# Tuning a minibinder against a SchA/CurD-like protein

The target was a SchA/CurD-like domain-containing protein from Actinomycetota, possibly one domain of a longer chain. Its site comprised helices and neighbouring loops and strands, with both nonpolar and charged side chains.

Target sequence: MPMWHGLQYPLKPGSEEAVKELFRRSGRPRFDVTDADGKVVGRLLGTMVFVGKEIAIRIIEVEGPLPLVAAHMSRQQEVKDFERELEQHLAAPRDMVTPDGARAFFRQAALENVIARRHDQPLKPVG

Starting binder, 78 residues: MSFREALEKLEKMRSEFSGIDRELWNAAKTLLKMAVAGDGFSDAEIYAFIFMLIPYIEERSDSPKAKKLIRFLESILQ

Predicted structure:
């Protein structure tokens, strides 16, 4: 079952238009992640990005383990180049060199998915 | 330990995992195989993905084997 994941990116003042342009020129096909036997174990289904004056919100729709999809995406050069450009606009630098820094960034950036409702699906069951 | 050593140890545990725990084991194996293949990842990126995999496992299984898998992954992060 697909899951929506949200990441927040506080931006430097004045970065709104540059960040919008950066995301607008980014593009990628759907990606399937396969295991050693060729079985699909994850899939990136969709992306939405919202950009405000001081924050950007990236929302992705994923089937399977988010970290596998993220790893598959991150090994691609165009994603690496995009993330390097995005770094220039972040309010605080990310330490993506050390494990502790990378963990701290994801702990701060990750947003809890509190509720998902669709008019054509049952309400999420309580507990 | 190195990611290759981690992958080798994880492979030796294959028979301990069944059902949903086997799917979780396979996710961990797939991530470690990407790390060993060296497809342009820094070690910090791999550690971040391992860190993110732990809560994914916790959300899907509370079995003793899932907890063993989590402890193994945590040992890589040390």
């Amino acid at each position: 079952m697909p899951m929506w994941h949200g990441l927040q990116y506080p931006l430097k003042p004045g970065s709104e238009e540059a960040v919008k342009e950066l995301f607008r020129r980014s593009g990628r096909p759907r990606f399937d992640v396969t295991d050693a036997d060729g079985k699909v174990v994850g899939r990136l289904l969709g992306t939405m990005v919202f950009v405000g004056k001081e924050i950007a919100i990236r929302i992705i729709e994923v089937e399977g383990p988010l970290p596998l999809v993220a790893a598959h995406m991150s090994r691609q050069q165009e994603v690496k180049d995009f993330e390097r450009e995005l770094e220039q606009h972040l309010a605080a630098p990310r330490d993506m060199v050390t494990p502790d820094g990378a963990r701290a960034f994801f702990r701060q950036a990750a947003l809890e998915n509190v509720i998902a409702r669709r008019h054509d699906q049952p309400l999420k069951p309580v507990g | 330990m190195s990611f290759r050593e981690a992958l080798e140890k994880l492979e030796k545990m294959r028979s301990e995992f069944s059902g949903i725990d086997r799917e979780l084991w396979n996710a961990a194996k797939t991530l470690l195989k990407m790390a060993v293949a060296g497809d342009g990842f820094s070690d910090a990126e791999i550690y971040a993905f391992i860190f993110m995999l732990i809560p994914y496992i916790e959300e899907r299984s509370d079995s003793p084997k899932a907890k063993k898998l989590i402890r193994f992954l945590e040992s890589i992060l040390q």

All structures and binding outcomes here were computed, not measured. Each step mutated the template, meaning the best design up to that point. Mutations always refer to the binder, and the residues they contact belong to the target.

## Step 1. Lys33Met + Phe51Trp

Lys33, in the binder's second helix, rested against target Ala36, while Phe51, in the third, lay against Arg103. The variant ranked higher and became the template. Met33 kept the Ala36 contact and Trp51 reached both Arg103 and Arg107, although binder Phe41 lost touch with Ser74. The broader ring may have covered the arginines better, but neither mutation was tested alone.

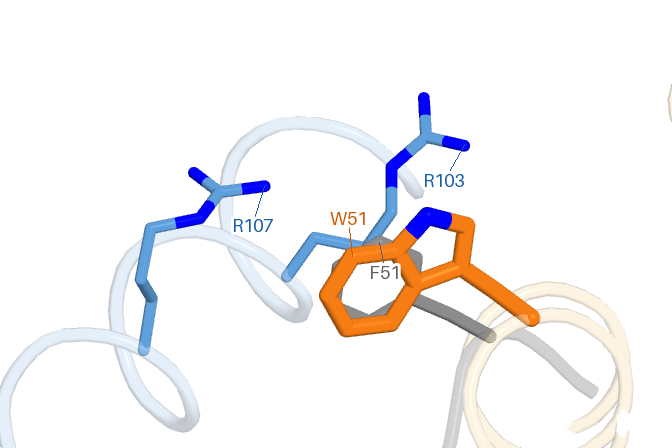
Phe51Trp beside target Arg103 and Arg107, with the old side chain gray, the new one orange and target residues blue. The close-ups each come from a single predicted structure, whose polar contacts are dashed; some don't hold up in repeat predictions, and the text doesn't count them.

## Step 2. Asn26Gln + Leu31Asp

In the second helix, Asn26 hydrogen-bonded to target Asp35, and Leu31 leaned on Leu68. Predicted binding was far weaker, and the template was kept. The variant could not be placed reliably on the target. A carboxylate beside nonpolar Leu68 was a plausible cause, though the longer glutamine may also have mattered.

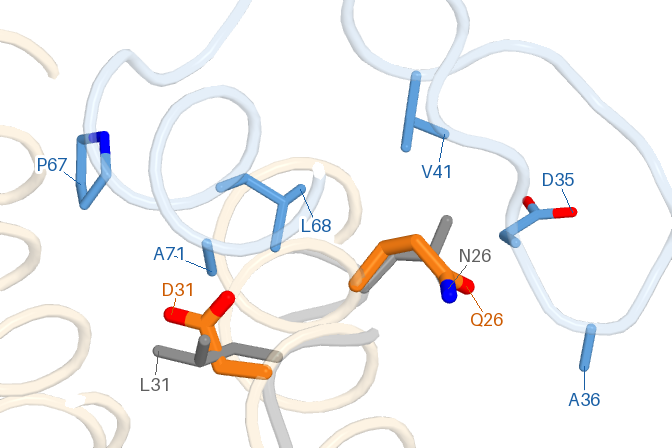
Asn26Gln + Leu31Asp, overlaid on the template's pose, near target Asp35 and Leu68.

## Step 3. Lys29Arg + Met33Glu

Lys29 only grazed target Ala36, against which Met33 sat one helical turn later. This pair strengthened predicted binding and was carried forward. Arg29 formed salt bridges with Asp35 and Asp37, whereas Glu33 hardly reached Ala36. Arginine's broad, positively charged tip probably suited this acidic loop, though its contribution was not isolated.

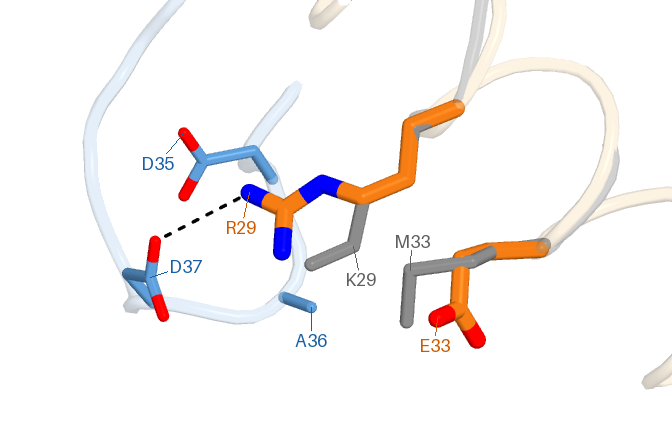
Lys29Arg + Met33Glu beside target Asp35, Ala36 and Asp37.

## Step 4. Glu33Met + Met34Asp

Glu33 brushed target Ala36, while its neighbour Met34 nestled against Ala71, His72 and Arg75. The design ranked far lower and was dropped. Met33 regained its packing and Asp34 formed a salt bridge with Arg75, but the Ala71 and His72 contacts vanished, as did the backbone hydrogen bond from binder Gly40 to Lys80. An ion pair apparently could not replace methionine's nonpolar packing.

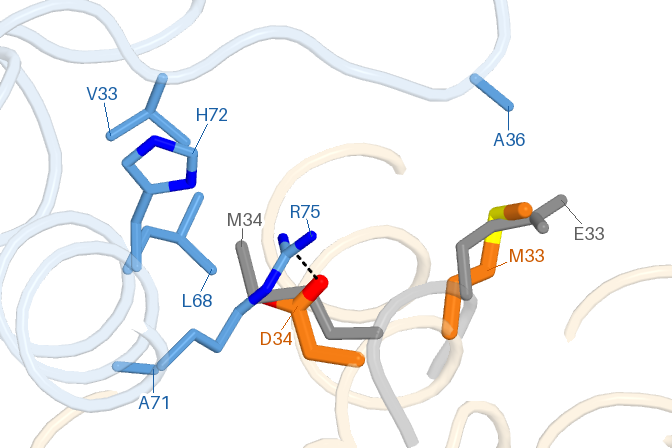
Glu33Met + Met34Asp with target Ala36, Ala71, His72 and Arg75.

## Step 5. Glu33Asp

Glu33, in marginal contact with target Ala36, was shortened by one carbon. The ranking was essentially unchanged, so the template stayed. Asp33 likewise skimmed Ala36, and binder Asn26 added packing against Asp35. Side-chain length seemed to matter little here.

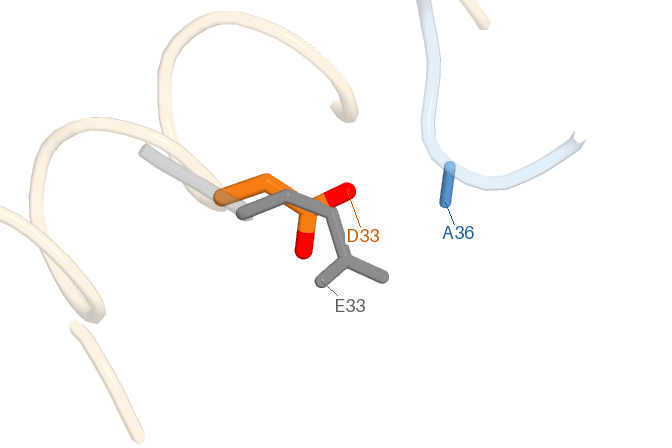
Glu33Asp next to target Ala36.

## Step 6. Met34Ile

Isoleucine replaced Met34, which spanned target Ala71, His72 and Arg75. Predicted binding weakened, and methionine was retained. Ile34 kept Ala71 and Arg75 but missed His72, while binder Phe41 regained Ser74. Hydrophobicity alone appeared insufficient: the shorter, branched side chain probably lacked methionine's flexible reach.

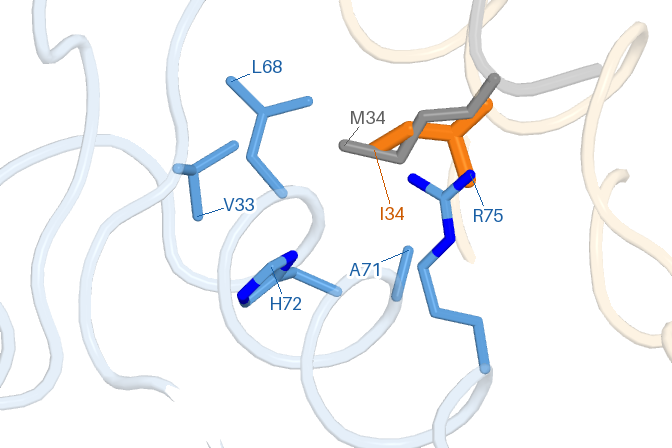
Met34Ile among target Ala71, His72 and Arg75.

## Step 7. Ala48Tyr + Phe49Ile

In the third helix, Ala48 scarcely met target Ala102, and Phe49 covered Ala70 and Ala71. The pair ranked far below the template and was discarded. Tyr48 contacted Ala102, Arg103 and Phe106, and Ile49 touched Pro67 and Ala71, but binder Ala44 lost Val97 and binder Tyr47 lost Pro99. The bulky tyrosine may have wedged the helix away, or the missing phenyl ring may have loosened the fit.

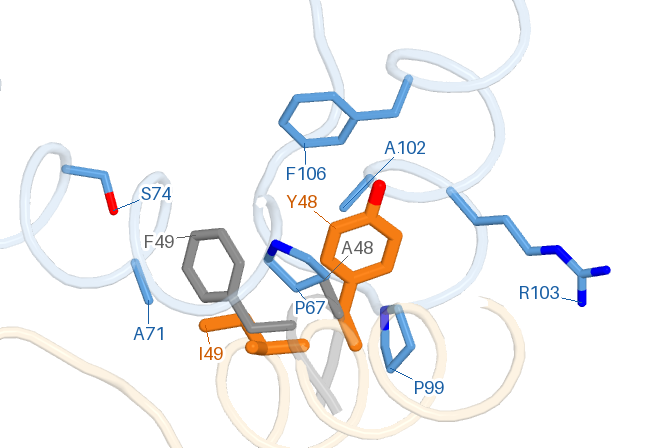
Ala48Tyr + Phe49Ile facing target Pro67, Ala71, Ala102, Arg103 and Phe106.

## Step 8. Leu53Lys

Leu53, further along the third helix, sat against target Pro67. With lysine there, predicted binding was far weaker, and the template stood. No dependable bound arrangement emerged. The likely problem was the cost of stripping water from a charged group beside a nonpolar proline ring.

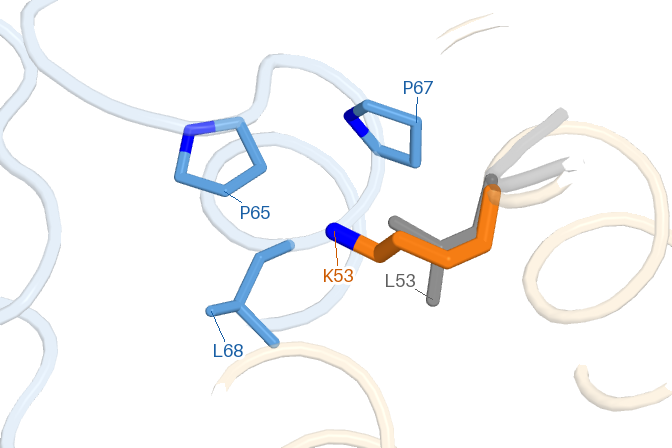
Leu53Lys, overlaid on the template's pose, near target Pro65, Pro67 and Leu68.

## Step 9. Phe41Leu

Phe41, in the loop between the second and third helices, contacted target Ala71 and Arg75. The leucine variant ranked higher and took over as the template. Leu41 held both contacts and added Ser74. Elsewhere, binder Ala48 settled against Ala102 and binder Phe49 reached Phe106, suggesting that a smaller loop residue let the third helix seat more closely.

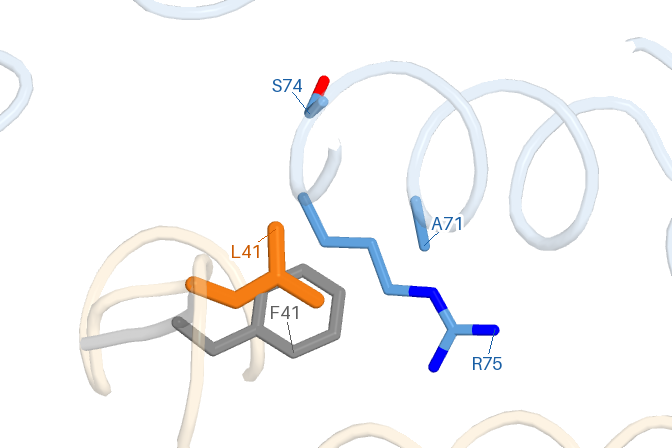
Phe41Leu against target Ala71, Ser74 and Arg75.

## Step 10. Glu33Trp

Glu33 lay at the fringe of target Asp35 and Ala36. Tryptophan left predicted binding about the same and was not adopted. Trp33 packed against both residues and binder Thr30 gained contact with Asp35, but binder Arg29 lost its salt bridge to that aspartate. These changes may have cancelled out.

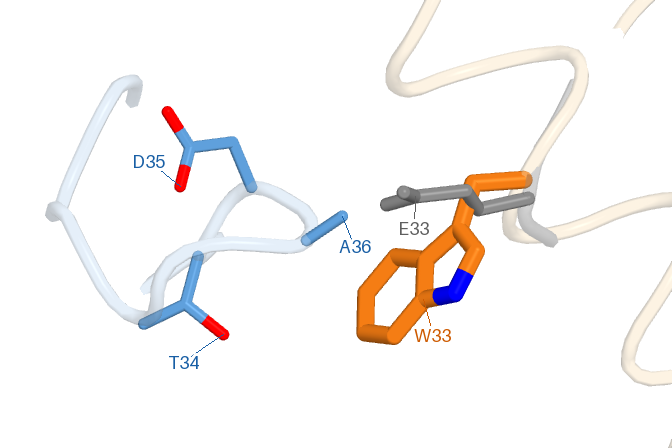
Glu33Trp alongside target Thr34, Asp35 and Ala36.

## Step 11. Glu45Leu + Trp51Gln

In the third helix, Glu45 lightly touched target Ser74 and Met96, and Trp51 lay along Arg103. The variant ranked about level with the template, which was kept. Leu45 reached Phe106 and Gln51 stayed against Arg103, but binder Ala48 lost Phe106 and binder Gly40 lost its bond to Lys80. Leucine may simply have traded one contact for another, and an aromatic ring seemed dispensable at position 51.

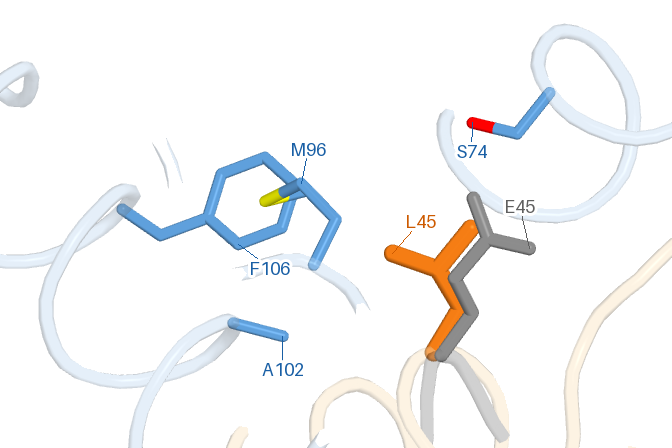
Glu45Leu near target Ser74, Met96 and Phe106.

## Step 12. Glu23Asp + Thr30His

In the second helix, Glu23 had no lasting target contact, whereas Thr30 abutted Leu68. Predicted binding fell sharply, and neither mutation was kept. Asp23 remained out of contact, while His30 touched Val33, Asp35 and Leu68. The added contacts did not explain the loss, though a larger polar ring may have fitted poorly, and aspartate favors helices less than glutamate does.

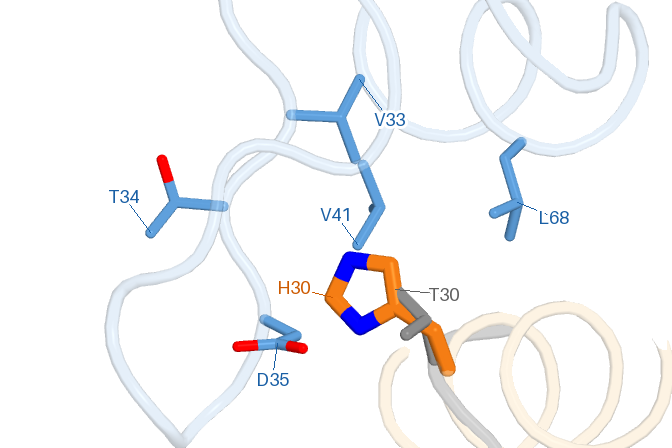
Thr30His amid target Val33, Asp35 and Leu68.

## Step 13. Tyr47Ala + Trp51Glu

Tyr47, in the third helix, rested on target Pro99, and Trp51 on Arg103. Removing both rings made little difference to the ranking, and the template remained. Ala47 nearly lost Pro99, Glu51 kept its packing and formed a salt bridge with Arg103, and binder Glu45 moved against Met96. Either the ion pair compensated, or neither ring had contributed much.

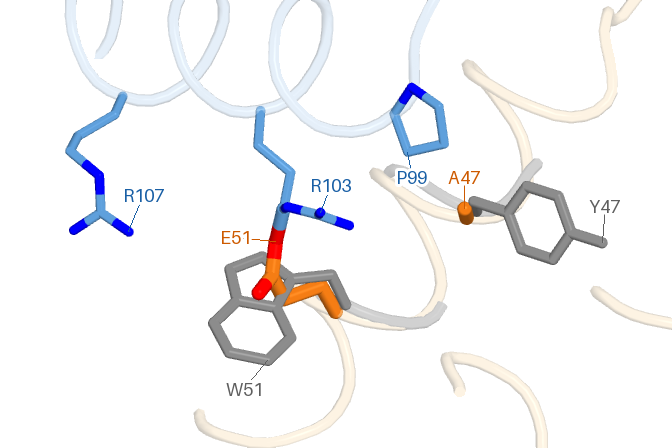
Tyr47Ala + Trp51Glu with target Pro99, Arg103 and Arg107.

## Step 14. Arg29Ala + Met34Asn

Arg29 paired with target Asp35 and Asp37, and Met34 lay across Ala71, His72 and Arg75. This combination ranked far lower and was set aside. Ala29 made no stable contact, and Asn34 offered only a hydrogen bond to Arg75. Lost charge pairing and lost packing probably both contributed, in unknown proportions.

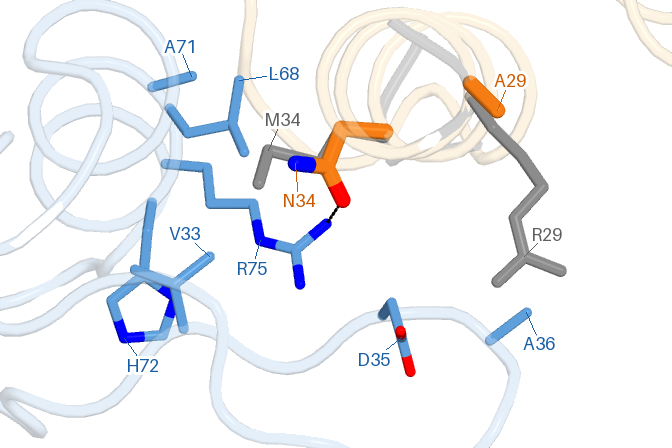
Arg29Ala + Met34Asn near target Asp35, Ala71, His72 and Arg75.

## Step 15. Glu45Lys + Ile57Val

Glu45 skirted target Ser74 and Met96, while Ile57, later in the same helix, had no consistent partner. Predicted binding hardly moved, leaving the template in place. Lys45 leaned on Met96, Val57 stayed clear of the target, and binder Gly40 lost its bond to Lys80. Tolerance of the reversal suggested that charge at position 45 mattered little.

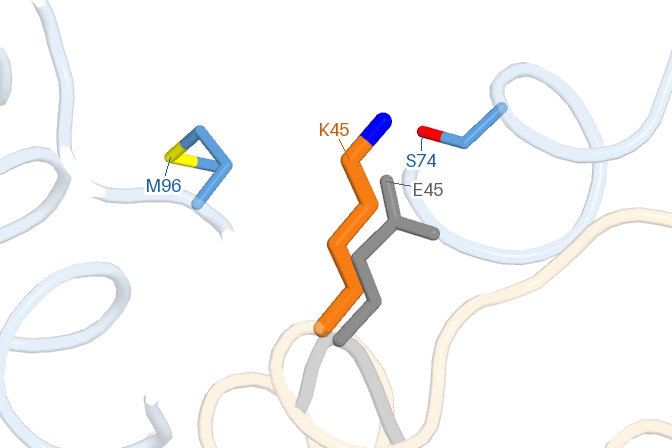
Glu45Lys beside target Ser74 and Met96.

## Step 16. Glu5Asp + Met34Arg

Glu5, in the first helix, lay outside the interface, while Met34 engaged target Ala71, His72 and Arg75. The variant ranked far lower and was not retained. Asp5 gained no contact. Arg34 hydrogen-bonded to the backbone of target Thr34 but brought its positive charge near Arg75, and binder Ala48 lost Ala102. Repulsion and the loss of methionine's packing were the likeliest causes.

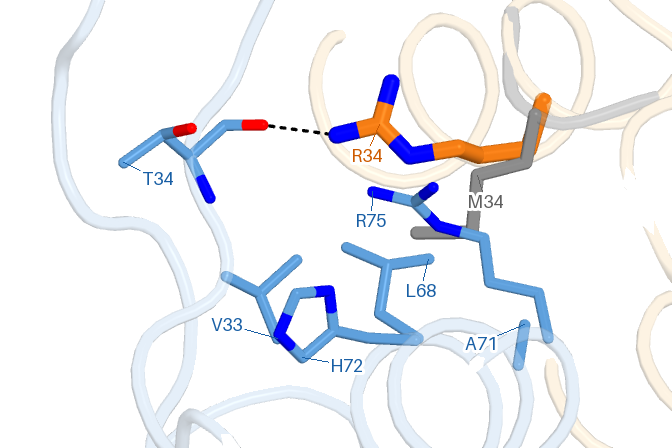
Met34Arg with target Thr34, Ala71, His72 and Arg75.

## The resulting design

The best design was the template from step 9, which differed from the start by Lys29Arg + Lys33Glu + Phe41Leu + Phe51Trp. It ranked far higher than the starting binder, and its interface was predicted with confidence.

Final sequence: MSFREALEKLEKMRSEFSGIDRELWNAARTLLEMAVAGDGLSDAEIYAFIWMLIPYIEERSDSPKAKKLIRFLESILQ

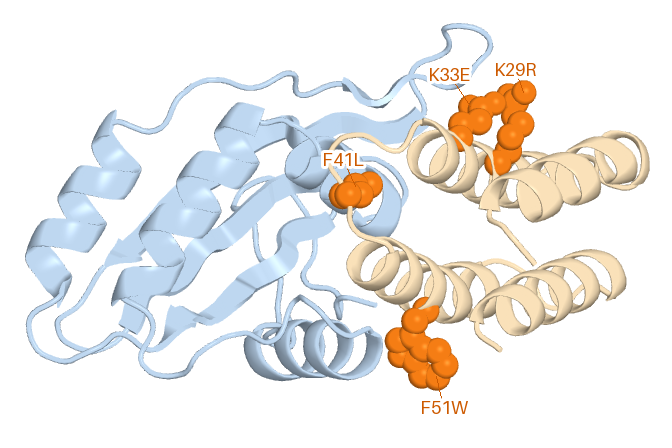
The final complex, with the target pale blue, the binder pale orange and side chains that differ from the start as orange spheres.

## What this target wants from a binder

The predictions favored close nonpolar packing along the target helix from Leu66 to Arg75. At binder position 34, methionine outranked isoleucine, and variants carrying aspartate, asparagine or arginine ranked far lower, each alongside another mutation. At position 41, leucine was preferred to phenylalanine, and position 53 favored leucine over lysine against target Pro67. Paired mutations suggested, less directly, keeping binder Thr30 and Ala48 small, Leu31 nonpolar and Phe49 aromatic.

Around this core, the favored design placed Arg29 against target Asp35 and Asp37, with binder Asn26 hydrogen-bonded to Asp35. Binder Gly40, Ala44, Met52 and Tyr56 also made contacts but were never varied. Positions 33, 45, 47 and 51 appeared tolerant of substitution.

The predictions argued against charges on the nonpolar patch, extra bulk at positions 30 and 48, and exchanging methionine's packing at position 34 for a salt bridge or hydrogen bond.